# Mutating a nanobody against glucose-6-phosphate isomerase

The target is glucose-6-phosphate isomerase from a Chloroflexota bacterium: MTEFEPELIHNNERYKVEDTNFKFFTMSRTLLHPNQSTRGHSHPWPEIYVCTDGEGILILENPDEILDIKKGDLHKISSNRFHKVETIDGIEFHCFFQGVREH

The starting nanobody, numbered sequentially along its chain, is: QVQLQESGGGLVQAGGSLRLSCAASGSEKVVYGAGWYRQAPGKQREFVAISFLLSTEYAGSVKGRFTISRDNAKNTVYLQMNSLEPEDTAVYYCNVIDRRYGYWGQGTQVTVSA

Here is the predicted structure of the unmutated complex.
């Protein structure tokens, strides 16, 4: 029986972020509080976002690339694409990526 | 279908101010993004400012001088342009993103004289 304990990464006014490391990939659970956004960034690995509760928008590189993100939605974020999530009423989503979180 | 009506352009002396307005109609949903681009003669259209749900972004050349704001009740976006310089002379275009579609205004001329 293998148990993977979540590690608390952030817990503040903006969001709660927990990582669960599964040897070859990570599931990062993010609860973004009402009227909050993630910090925009990009990185060399791709990610998959799955929304499990709430709704918001996913802002990608080019300002014209704004996507809905709501419960049941799945979005693939390609390598090196800027991405940022904004929500009015709060959103919970899971990020899946290969390996572990880097600095 | 979203329809855009721009106003507020004109001629102003360097150091002056103008306020551009862009009223959007024909949509019942909250506008996901609204902003401004500009195009000077012989140049490519360039980003000026955009307002998302919670955040705003500005081109480096206008940061601190221009302010974007929205009135969601009126479905209108504004660009307050202060400390105008001759290099700000351009046609300014409103851009509104309603879910998956982007809409452009016809443009309004801003001319800043030395």
């Amino acid at each position: 029986m293998t148990e993977f304990e979540p590690e608390l990464i952030h817990n503040n006014e903006r969001y709660k972020v927990e990582d669960t490391n599964f040897k070859f990939f990570t599931m990062s659970r993010t609860l973004l509080h009402p009227n909050q956004s993630t910090r925009g960034h990009s990185h060399p690995w791709p990610e998959i976002y799955v929304c499990t509760d709430g709704e918001g928008i996913l802002i990608l590189e080019n300002p014209d690339e704004i996507l809905d993100i709501k419960k049941g939605d799945l979005h693939k974020i390609s390598s090196n694409r800027f991405h940022k999530v904004e929500t009015i009423d709060g959103i919970e989503f899971h990020c899946f990526f290969q390996g572990v979180r880097e600095h | 279908q979203v329809q855009l009506q721009e106003s507020g352009g004109g001629l102003v002396q360097a150091g002056g101010s103008l306020r551009l307005s862009c009223a959007a109609s024909g949509s019942e949903k909250v506008v996901y993004g609204a902003g401004w681009y500009r195009q000077a003669p012989g140049k490519q259209r360039e980003f000026v400012a955009i307002s998302f749900l919670l955040s705003t972004e500005y081109a480096g050349s206008v940061k601190g001088r221009f302010t974007i704001s929205r009135d969601n009740a009126k479905n209108t976006v504004y660009l307050q342009m202060n400390s105008l310089e001759p290099e700000d002379t351009a046609v300014y275009y409103c851009n509104v993103i309603d879910r998956r579609y982007g809409y452009w205004g016809q443009g309004t001329q801003v001319t800043v004289s030395a």

All structures and outcomes described here are computed predictions, and none comes from an experiment.

## The CDR3 loop

What does N95D do in the nanobody's CDR3? The starting design cannot be placed reliably on the target, so N95 has no known partners. The new design scores below the start, which remains the working design. Its placement is also uncertain, leaving no contacts to explain the drop.

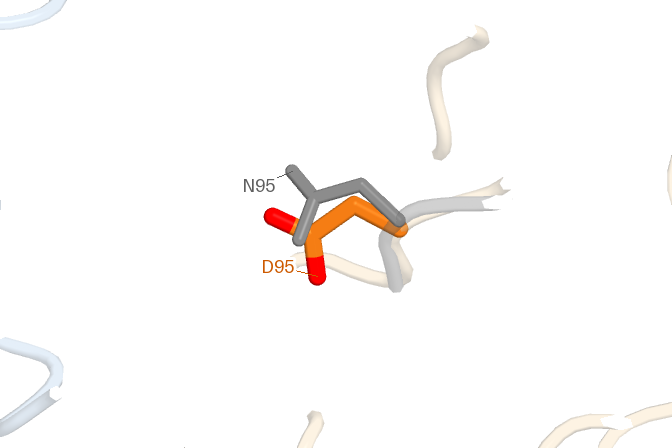
N95D, with the old binder laid onto the new pose, has no target residue near enough to draw; close-ups show old side chains in gray, new ones in orange and target residues in blue. The close-ups each come from a single predicted structure, whose polar contacts are dashed; the text counts only contacts that most of the models share.

What if R99L trades a charge for a hydrophobic side chain? The partners of the binder's R99 are likewise unknown. This design scores below the working design, so arginine stays. With neither complex modelled reliably, the cause is open.

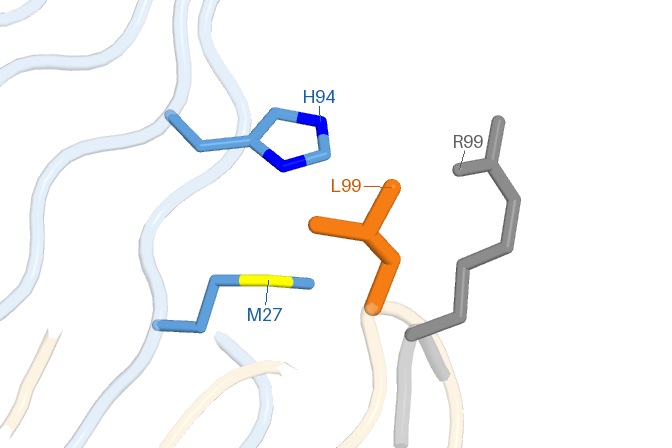
R99L is shown near target M27 and H94, with the old binder laid onto the new pose.

Does removing a single carbon with I97V matter? No contacts can be assigned to the original isoleucine. The mutant scores above the start and becomes the working design. The nanobody now has a credible position, with V97 resting against target I66. The shorter side chain may fit that hydrophobic spot more easily.

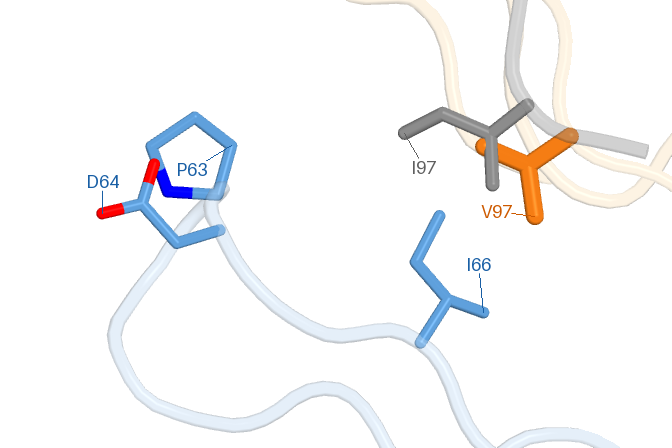
I97V is shown with target P63, D64 and I66.

How does V97D fare at the same spot? It replaces the valine lying against target I66, and the design scores far below the working design. The complex loses its defined arrangement, plausibly because burying a carboxylate against isoleucine strips away water without offering a polar partner.

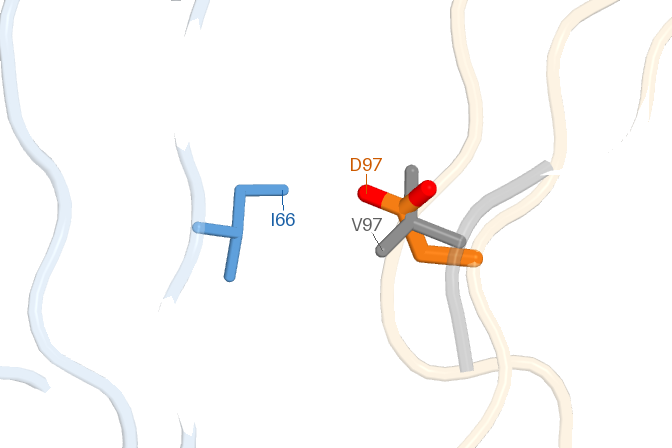
V97D, laid onto the earlier pose, appears beside target I66.

## CDR1 and CDR2

What comes of Y32R in CDR1? The binder's Y32 lies against target I57, I66 and D68 and hydrogen-bonds to D68. The design scores about level with the working design, which keeps tyrosine. R32 still touches I57 and forms a salt bridge with D68 but leaves I66, so the charge pair may roughly offset the lost packing.

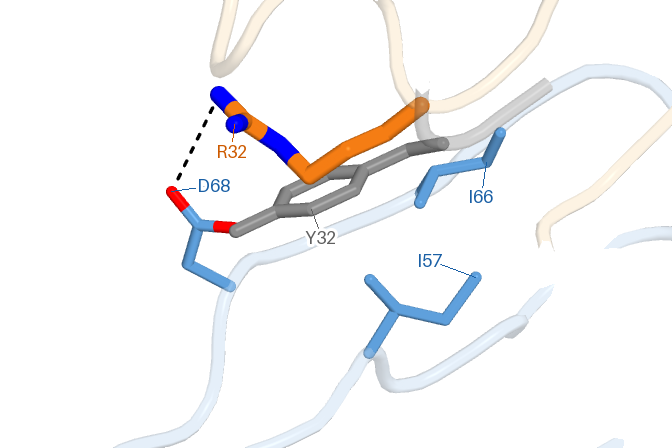
Y32R is shown among target I57, I66 and D68.

How does CDR2 respond to L53M? The binder's L53 touches target I57, and its backbone hydrogen-bonds to target E86. Methionine scores below leucine and is not kept. It preserves these interactions and also reaches target I88, so the contacts do not explain the loss.

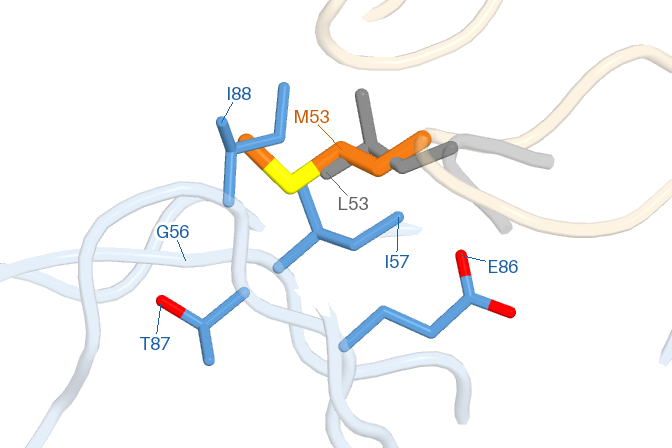
L53M is shown with target I57, E86 and I88.

What about L54V next door? The binder's L54 meets target N35, Q36, E86 and I88, with a backbone hydrogen bond to E86. This design scores above the working design, and L54V is carried forward with I97V. Valine gives up I88, picks up target S37 and retains the rest. Its compact, beta-branched shape may favor an extended backbone suited to bonding with the strand that carries E86.

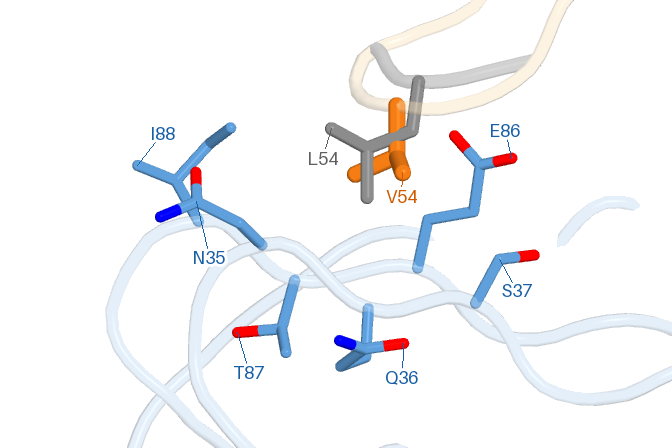
L54V is shown with target N35, Q36, S37, E86 and I88.

What happens when Y32W+V54A enlarges one side chain and shrinks another? The binder's Y32 covers target I57, I66 and D68, while V54 sits against N35, Q36, S37 and E86. The pair scores far below the working design and has no dependable placement. Tryptophan may crowd its site or alanine may leave a gap, but the effects cannot be separated.

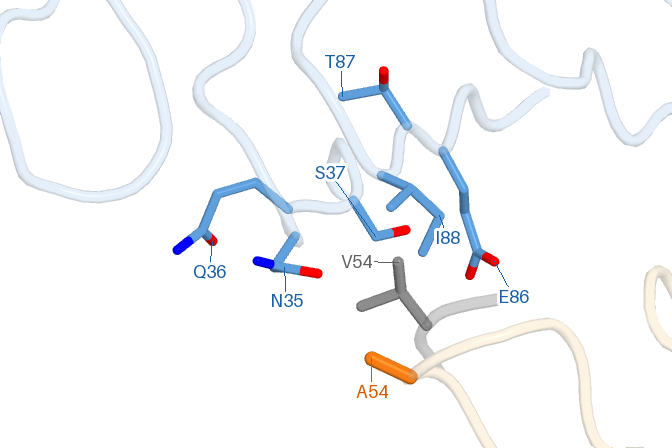
V54A, laid onto the earlier pose, appears near target N35, Q36, S37 and E86.

How does the more polar CDR2 of F52R+V54T perform? The binder's F52 lies against target I59, N62 and I66, and V54 against N35, Q36, S37 and E86. The design scores far below the working design.

R52 still touches I59 and I66, hydrogen-bonds to N62 and pairs with E86, but it comes close to the positive target K84. T54 adds a hydrogen bond to E86 and leaves Q36 and S37. Elsewhere, binder Y37 and L53 gain contacts with target D64 and G56 respectively, while Y32 loses its hydrogen bond to D68 and binder S55 loses its bond to K84 and its backbone bond to E86. Repulsion and disturbed bonding may outweigh the gains, though neither mutation can be singled out.

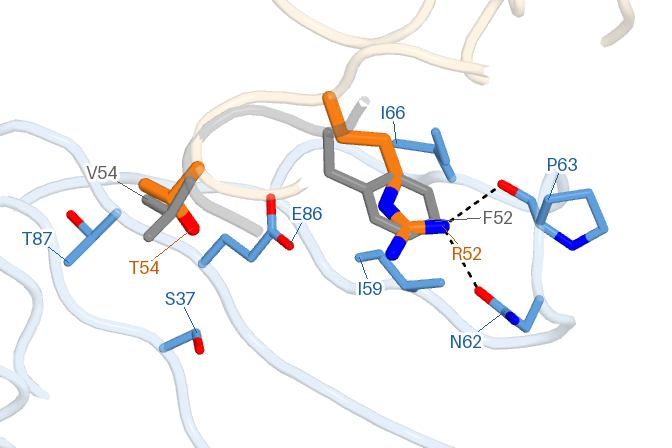
F52R+V54T is shown with target S37, I59, N62, I66 and E86.

## CDR2 and CDR3

What follows when S55R+R99S moves an arginine from CDR3 to CDR2? The binder's S55 hydrogen-bonds to target K84 and E86, and R99 forms a salt bridge with target D68. The result scores far below the working design, and its position on the target becomes uncertain. A bulky cation near K84, the removal of D68's salt-bridge partner, or both could be responsible.

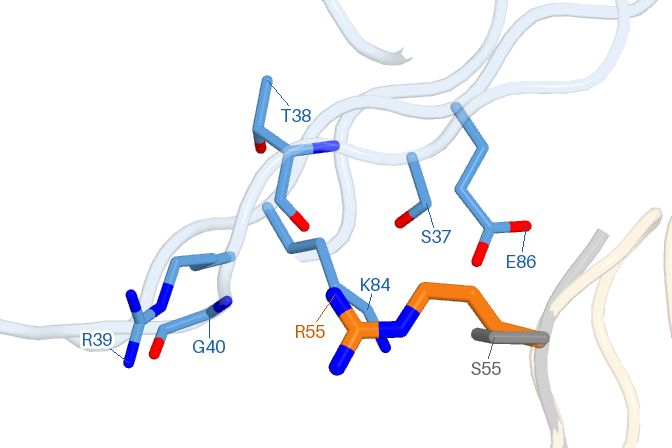
S55R, laid onto the earlier pose, appears near target S37, R39, K84 and E86.

Does N95L change things in CDR3? In the working design, N95 rests against target P63. The mutant scores below that design. Leucine finds no lasting contact with the target, and binder Y32 loses its hydrogen bond to target D68. Since aspartate also scores below asparagine, N95 may help set the loop's shape.

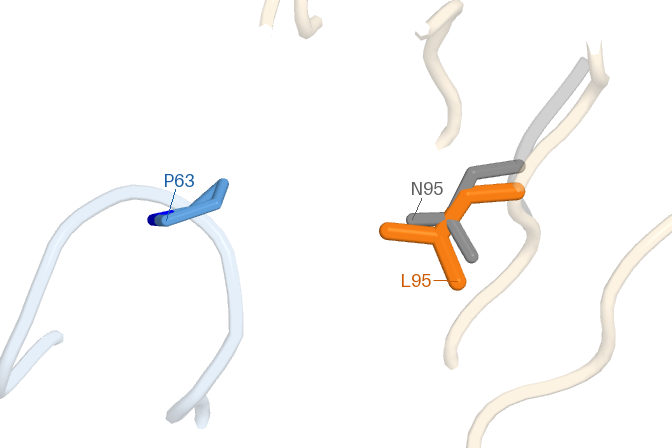
N95L is shown beside target P63.

Where does L53F+N95S land? The binder's L53 now touches target I57 and I88 and bonds through its backbone to E86, while N95 meets P63. The combination scores far below the working design, with no trustworthy arrangement to inspect. The ring may be too bulky or serine may alter CDR3, but neither is tested alone.

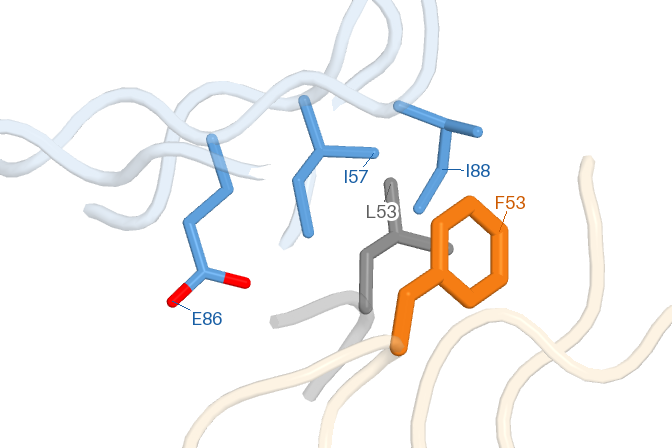
L53F, laid onto the earlier pose, appears with target I57, E86 and I88.

What does the much larger side chain of V97W bring? The binder's valine touches only target I66. Tryptophan scores below it, despite keeping I66 and reaching target D64. Taken with isoleucine and aspartate, this suggests that position 97 suits a side chain that is both small and nonpolar.

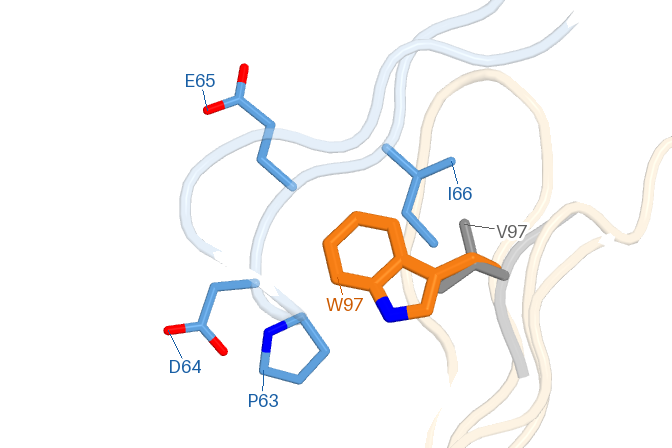
V97W is shown along target P63, D64, E65 and I66.

How much do the conservative swaps I50L+S55T matter? The binder's I50 touches target N62, and S55 hydrogen-bonds to target K84 and E86. This design scores far below the working design and no longer settles into a clear position. Threonine's extra methyl or leucine's shifted branch may disturb a close fit, though the share of each is unknown.

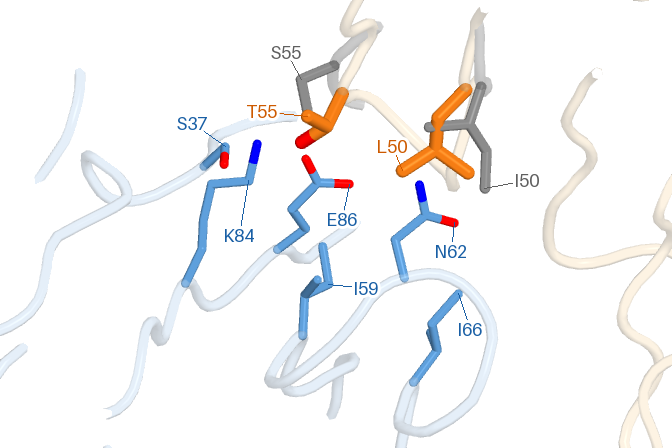
I50L+S55T, laid onto the earlier pose, appears with target I59, N62, K84 and E86.

What if V54H+V97W puts rings in place of both valines? The binder's V54 meets target N35, Q36, S37 and E86, and V97 meets I66. The pair scores far below the working design and cannot be placed with confidence. V97W alone costs less, so histidine probably adds to the damage, perhaps by crowding the site beside E86.

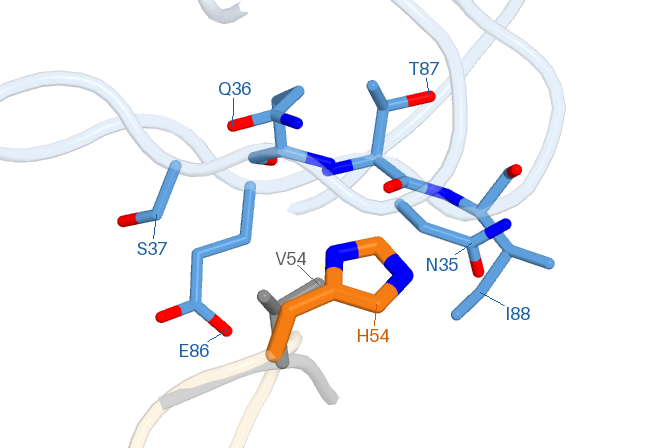
V54H, laid onto the earlier pose, appears near target N35, Q36, S37 and E86.

## Around the target's I59 and P63

What does F52M do on its own? The binder's phenylalanine lies against target I59, N62 and I66. With methionine, the design scores far below the working design. M52 keeps I59 and I66 but not N62, and the hydrogen bond from binder Y32 to target D68 disappears. A flat, rigid ring probably fills this patch better than a flexible chain, which would also fit the design containing F52R.

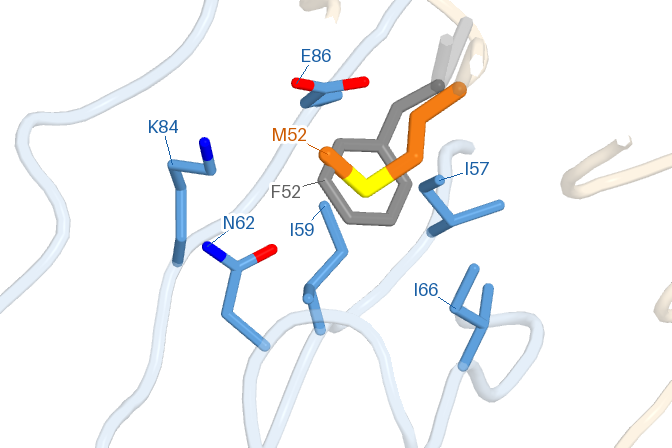
F52M is shown with target I57, I59, N62 and I66.

How does V30R+F52Y compare? The binder's V30, in CDR1, has no consistent target partner, while F52 meets I59, N62 and I66. The pair scores above the working design, and both mutations are carried forward.

Y52 lies against target I59, P63 and I66 and hydrogen-bonds to the P63 backbone, whereas R30 only grazes target E55 and I88. Target D64 also gains a hydrogen bond from binder Y37 and a contact with V97. Keeping the ring while adding a hydroxyl is a plausible benefit, but neither mutation is tested separately.

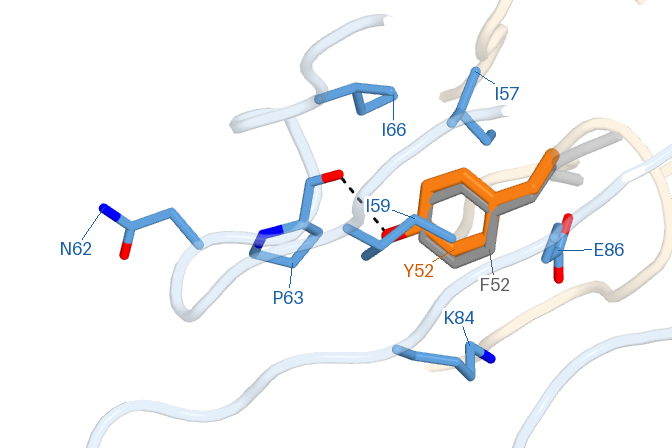
F52Y is shown with target I59, N62, P63 and I66.

What is the effect of adding a charge with I50K? The binder's I50 now rests on target P63. Lysine scores far below isoleucine and is not kept. K50 forms a salt bridge with target E61, and binder R100 forms one with target E65. However, binder F47 leaves P63, and the hydrogen bonds from Y37 to D64 and from Y52 to the P63 backbone vanish. The new charge pairs seem to come at the cost of a close fit around this target loop.

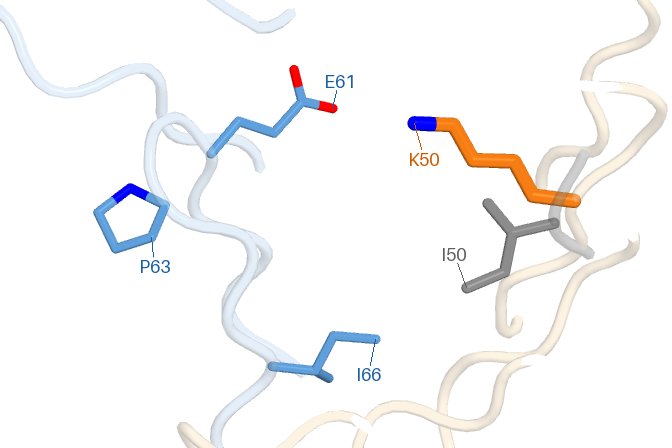
I50K is shown with target E61, P63 and I66.

## The whole interface

The best design overall is V30R+F52Y+L54V+I97V, which scores far above the start and has a confidently predicted interface.

Its sequence is: QVQLQESGGGLVQAGGSLRLSCAASGSEKRVYGAGWYRQAPGKQREFVAISYLVSTEYAGSVKGRFTISRDNAKNTVYLQMNSLEPEDTAVYYCNVVDRRYGYWGQGTQVTVSA

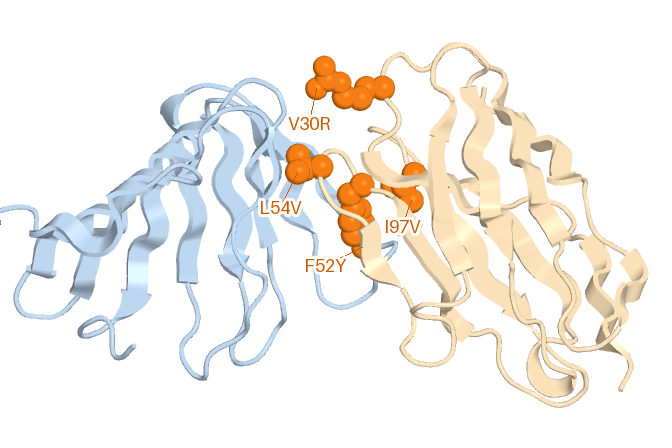
The final complex shows the target in pale blue and the binder in pale orange, with side chains that differ from the start as orange spheres.

What does this target want from a binder? The predictions favor well-fitted nonpolar cover for target I57, I59, P63 and I66. That means an aromatic ring at binder position 52, where tyrosine can also bond to the P63 backbone, along with isoleucine at 50, leucine at 53 and a small valine at 97. Tyrosine at 32 extends this cover, although arginine scores about the same. From the framework, F47 rests on target P63 and Y37 hydrogen-bonds to D64.

On the polar side, they favor backbone hydrogen bonds from binder positions 53 to 55 to target E86, with compact valine at 54 and serine at 55, which also bonds to target K84. Binder E57 pairs with K84, and R99 pairs with target D68 despite the nearby positive K70. Asparagine remains the preferred residue at binder position 95.

The predictions argue against a flexible chain at binder position 52 or 53, lysine at 50, and aspartate or extra bulk at 97. Enlarging S55 also looks risky, though that evidence comes only from paired mutations. Added contacts and salt bridges do not ensure stronger predicted binding, particularly when they displace the packing around target P63 or the hydrogen bonds at K84 and E86.